Substitutions in a minibinder against a Corynebacterium Nudix hydrolase domain protein

The binder covered a varied surface of its target, a Nudix hydrolase domain-containing protein from Corynebacterium. The site ran from a loop near the N-terminus, across strands bearing tryptophans, to a glutamate-rich helix and the loops around it. All structures and binding effects described here were computed, and however reasonable they look, none was measured.

Target sequence: MNASSPPPARIPGSGDGWAAGPGGRRVWGLHGAAGLFLLARVDGALSVLLQLRAGWTNQGGTWGIPGGARDTGETAVEAAVREASEECGLNATDIEVLWSGVTSGPVEPGGWTYTTVIARTRSGEALATHANEESEELRWVPLDDVHKLKLLGAFGESLPAIIERVRSLHG

Starting design, an 82-residue minibinder: QRFRYDSAEILRILLRHRERIAEILGGDPAGRRIIALVEELRALAADPTPDNRAEYREAARRLMRVLRRAGIDFFERIIRAQ

In the starting model, the binder's N-terminal residues paired backbone to backbone with target D16, W18 and A20. Helix 1 lay against target A9, R10 and I11, helix 2 against W56, and helix 4 against W18 and R26. Helix 3 brought arginines up to target E86, E87 and E134. Each mutant was made from the working design, the best up to that point, and compared with it.

Mutant 1. S7M left predicted affinity about the same. Binder S7, in helix 1, made a backbone hydrogen bond with target D16. Methionine kept that bond and added side-chain packing against target I11, S14 and D16. Nearby, binder R57 gained contact with target I11 while binder L11 lost it, so the new packing may have been largely an exchange. The substitution was not kept.

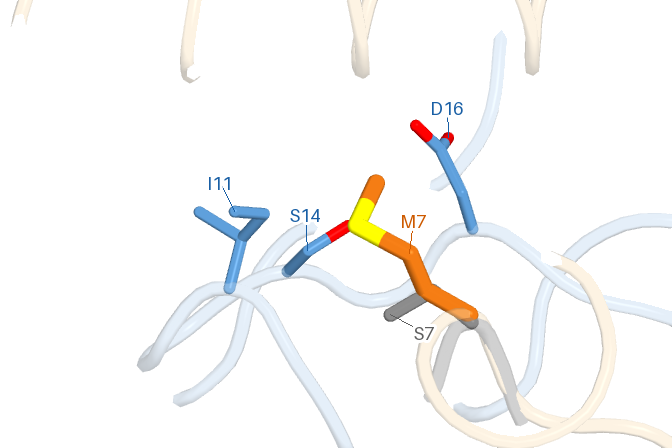
S7M beside target I11, S14 and D16, with the old side chain in gray, the new one in orange and target residues in blue. Here and below, any dashes link polar atoms that lie close in one sampled model; a bond that most other predictions lack is treated as absent in the text.

Mutant 2. With A60P, the design was predicted to bind about as well as before. Alanine and proline both rested against target I11 from helix 3. Proline often disturbs a helix, but no cost was apparent here, and it found no new partner. Alanine stayed.

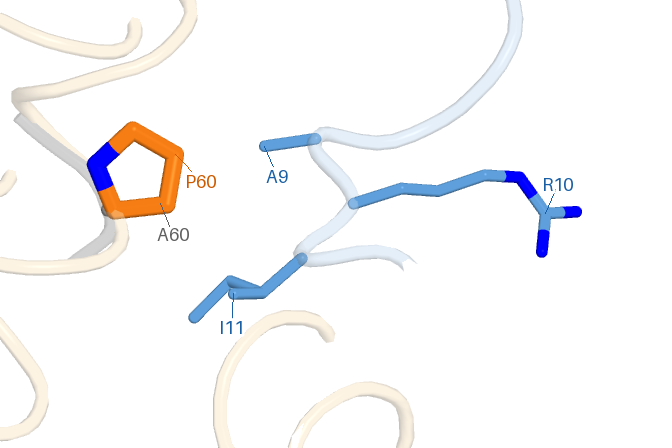
A60P with target A9, R10 and I11.

Mutant 3. M64F/R69E/A70G was predicted to bind worse. All three positions lay in helix 3. F64 kept methionine's contacts with target D16 and W28 and also reached I11, and G70 made a backbone hydrogen bond to target N58. E69 turned a like-charge approach to target R53 into a salt bridge, but gave up arginine's hydrogen bond to Q51, packing on W56 and salt bridges with E87 and E134. Binder R65 also lost its bridge to E134. An acid among these glutamates was a plausible liability, though the three effects could not be separated. None was kept.

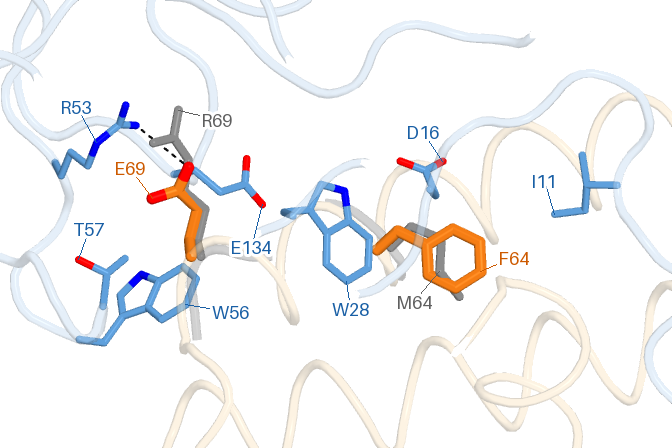
R69E and M64F with target I11, D16, W28, R53, W56, T57 and E134.

Mutant 4. Predicted affinity was lower for L11F. The leucine in helix 1 had sat against target A9 and I11, whereas phenylalanine lay against P7 and P8. The backbone hydrogen bond from binder S7 to target D16 disappeared too. The larger ring may have shifted how the helix met the target loop, and leucine was retained.

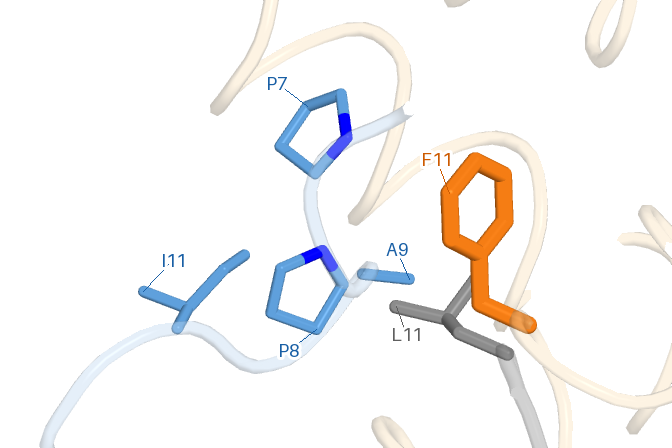
L11F with target P7, P8, A9 and I11.

Mutant 5. R68K was predicted to bind better. Like the arginine, this helix 3 lysine lay along target W28 and hydrogen-bonded to the backbone of G67. Its salt bridges, however, went to target E83 and E87 instead of E87 and E134. The compact amine probably fitted these two glutamates, a helical turn apart, better than the broad guanidinium did. This mutant became the working design.

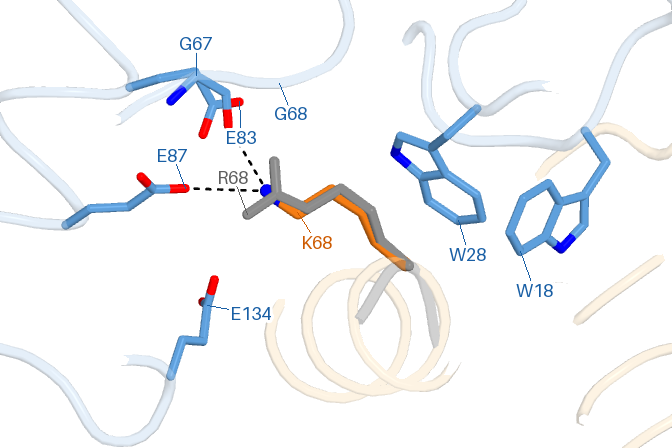
R68K with target W18, W28, G67, G68, E83, E87 and E134.

Mutant 6. For Q1W/D6Q/K68F, predicted affinity was much lower. Binder position 1 had no lasting target contact with either residue, and Q6, in the binder's strand, settled against target L30. F68 touched target W28 and G68 but could make neither lysine's salt bridges nor its hydrogen bond to G67, a backbone that binder R69 now reached. Binder R69 lost its bond to target Q51, and binder F3 its contact with W18. Removing the charge at 68 was the likeliest cause, although it was not tested alone. The mutant was discarded.

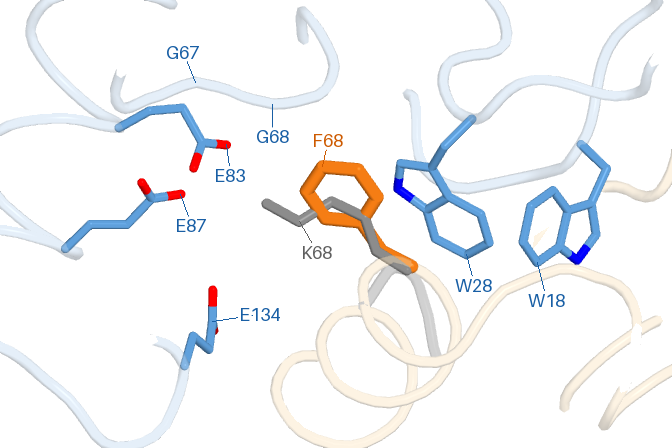
K68F with target W18, W28, G67, G68, E83, E87 and E134.

Mutant 7. I72V made no appreciable difference to predicted binding. Valine, one carbon smaller, covered target W18 and R26 from helix 4 just as isoleucine had. Either branched hydrophobic residue seemed adequate, and isoleucine remained.

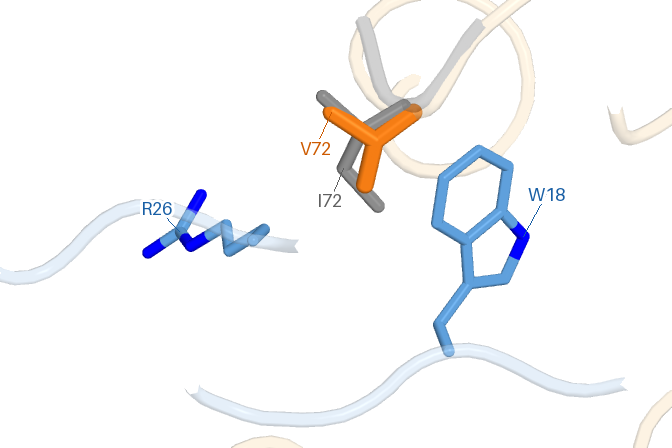
I72V with target W18 and R26.

Mutant 8. S7M/A8N/L15F raised predicted affinity. These helix 1 substitutions faced the target's N-terminal loop. M7 kept the backbone bond to target D16 and the contact with I11, and also reached S14. N8 stayed against target R10 and added a hydrogen bond to the backbone of I11, which alanine's side chain could not make. F15 lay on target P7 and P8, where leucine had had no consistent contact, and aromatic rings generally pack well on proline. Binder R42, A46 and Y56 also engaged target S5, P6 and A9, respectively, while binder A60 left I11. Since S7M alone had been neutral, the gain probably depended on A8N, L15F or the combination. All three were carried forward.

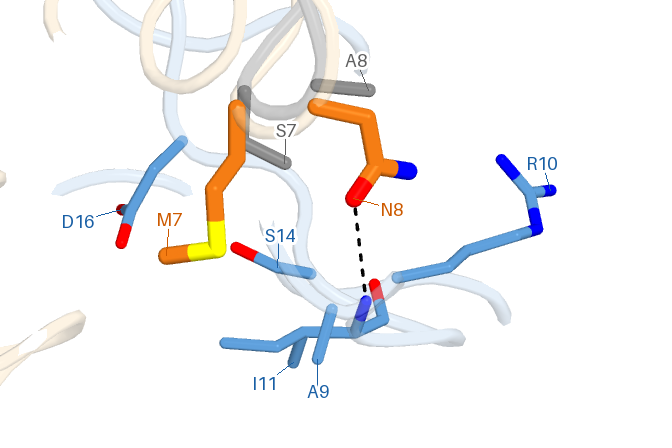
S7M and A8N with target A9, R10, I11, S14 and D16.

Mutant 9. The E76W mutant was predicted to bind worse. Binder E76, in helix 4, had formed a salt bridge with target R26. Tryptophan still lay against that arginine but offered no opposite charge, which likely explained the decline. Elsewhere, binder F3 gained contact with target A19 and binder A46 lost contact with P6. Glutamate was kept.

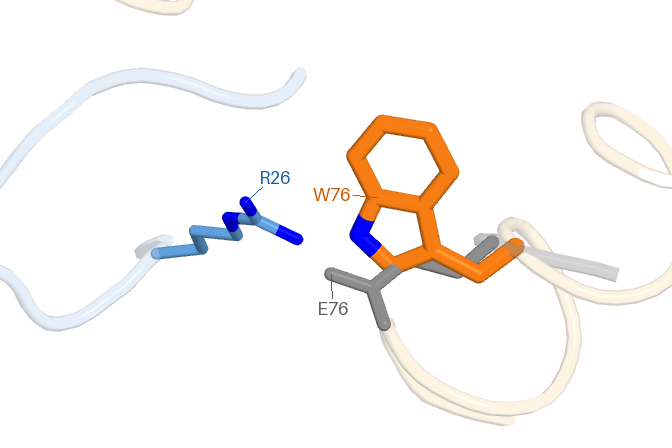
E76W with target R26.

Mutant 10. Predicted affinity was essentially unchanged by R33K. Lysine preserved the salt bridge from helix 2 to target E133 and also leaned on W56. Either basic residue appeared to serve, so the working design kept arginine.

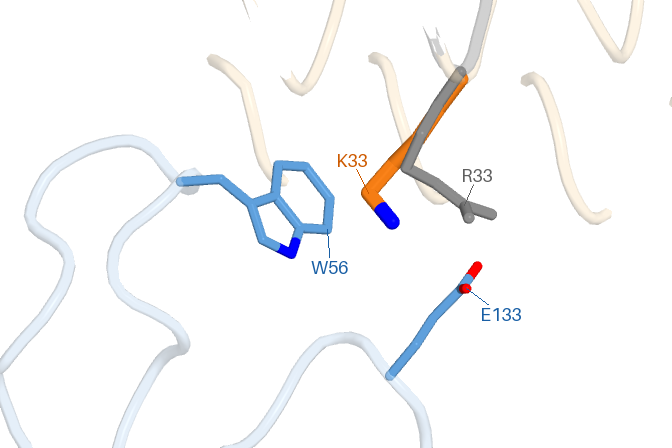
R33K with target W56 and E133.

Mutant 11. F3M/R12M/A70G had lower predicted affinity. Binder F3, in the N-terminal loop, had packed against target W18 and R26 and paired with the backbone of A20. Methionine lay along target A20, G24, R25 and R26, losing both the tryptophan contact and the backbone bond. M12 in helix 1 sat more fully on target P8 than arginine had, and position 70 still only grazed the target. The losses at position 3 may have mattered, but this mutant also shared A70G with mutant 3. It was set aside.

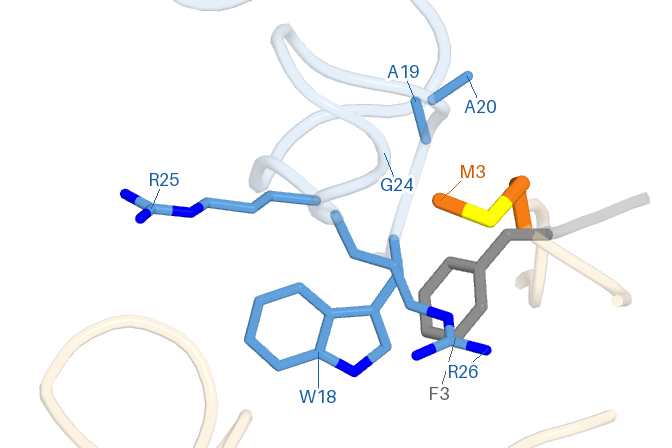
F3M with target W18, A19, A20, G24, R25 and R26.

Mutant 12. A70G on its own was predicted to bind worse. Alanine and glycine both just brushed target W56 and N58, so the contacts did not explain the result. Glycine's flexibility may have loosened helix 3 beside binder K68 and R69. The substitution could therefore have contributed to the declines in mutants 3 and 11. Alanine was retained.

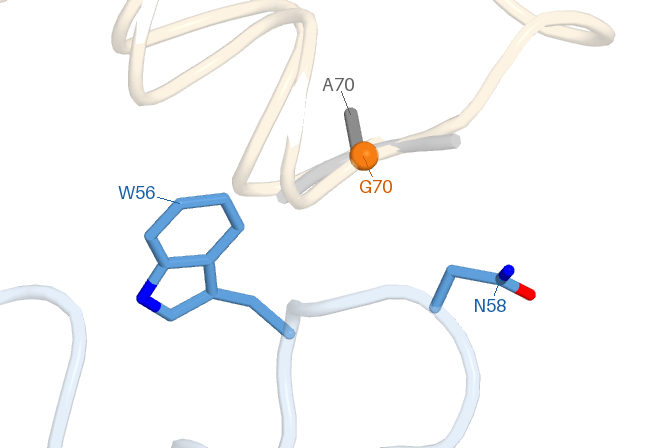
A70G with target W56 and N58.

Mutant 13. R4S/Y5D/V66K was predicted to bind far worse. In the working design, binder R4 rested on target L30, Y5 paired with the backbone of W18, and V66 in helix 3 packed against W56. The mutant could not be placed reliably on the target, so its contacts were unknown. Serine and aspartate may have weakened the binder's short strand, or lysine may have disrupted a hydrophobic contact. No single substitution could be blamed, and none was kept.

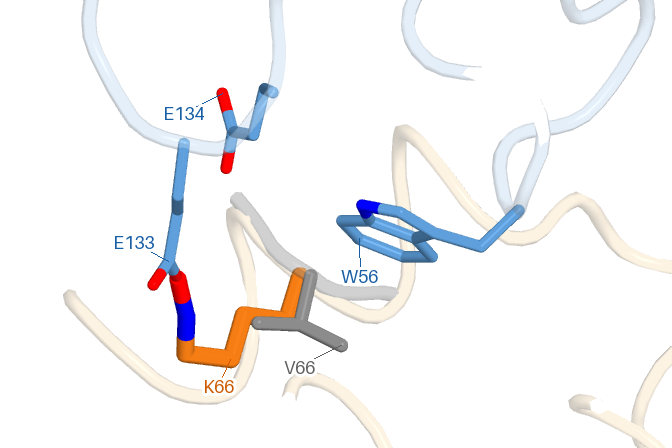
V66K with target W56, E133 and E134.

Mutant 14. R18K neither raised nor lowered predicted affinity noticeably. The arginine in helix 1 had only skimmed target N2, and lysine made no persistent contact. The position appeared peripheral and was left as it was.

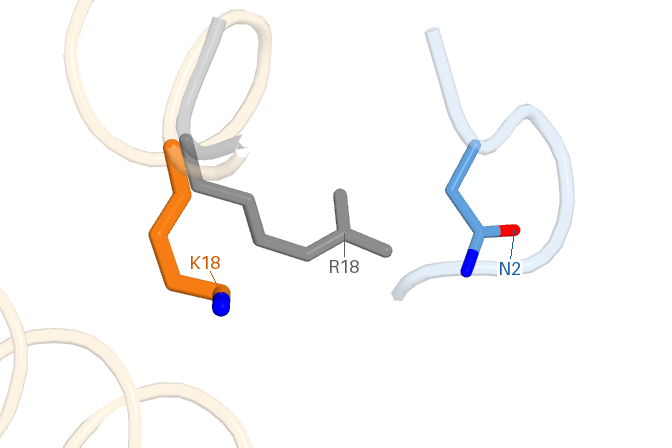
R18K with target N2.

Mutant 15. Predicted affinity was higher with R69Y. Binder R69 had formed a salt bridge with target E87 but sat close to the like charge of R53. Tyrosine kept the hydrogen bond to target Q51, the backbone bond with N58 and the packing on W56, T57 and E134. It also hydrogen-bonded to E87 and packed against Q51, R53 and E87. A neutral ring with a polar tip apparently suited this pocket of mixed charge, even though binder R65 lost its bridge to target E134. The substitution was kept.

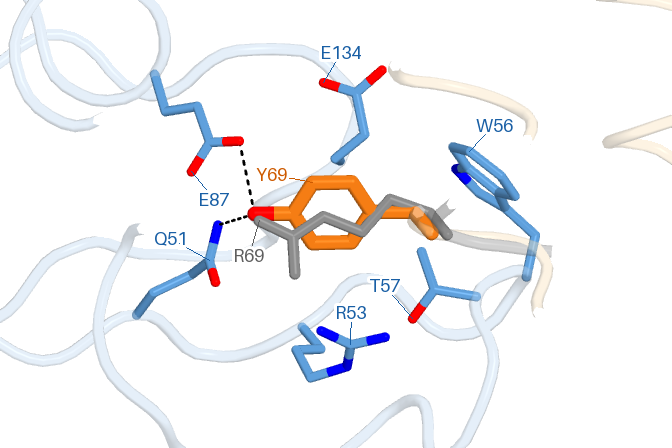
R69Y with target Q51, R53, W56, T57, E87 and E134.

The best design overall carried S7M/A8N/L15F/R68K/R69Y. It was predicted to bind far better than the starting design, and its interface was modelled with confidence.

Final sequence: QRFRYDMNEILRILFRHRERIAEILGGDPAGRRIIALVEELRALAADPTPDNRAEYREAARRLMRVLKYAGIDFFERIIRAQ

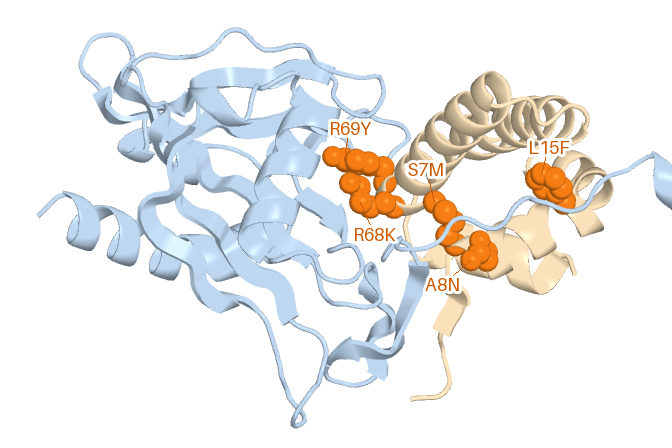
The final complex, with the target in pale blue, the binder in pale orange and the side chains that differ from the start as orange spheres.

For this target, the predictions favored a helix 3 that met the acidic patch with lysine at binder position 68, pairing with target E83 and E87, and tyrosine at 69, among target Q51, R53 and E87. Around them, binder R65 paired with target E86 and E87, and binder M64 and V66 covered target W28 and W56. Along the target's N-terminal loop, the favored set was binder M7, N8 and F15 together, with leucine kept at 11. At the strands, the models favored keeping binder F3, R4 and Y5, a branched hydrophobic residue at 72 and glutamate at 76 opposite target R26. Either lysine or arginine served at binder 33, opposite target E133.

The substitutions to avoid, as predicted singly, were phenylalanine at binder 11, glycine at 70 and tryptophan at 76. Phenylalanine at 68, glutamate at 69, methionine at 3 and the R4S/Y5D/V66K set were also suspect, though they were seen only in combined mutants.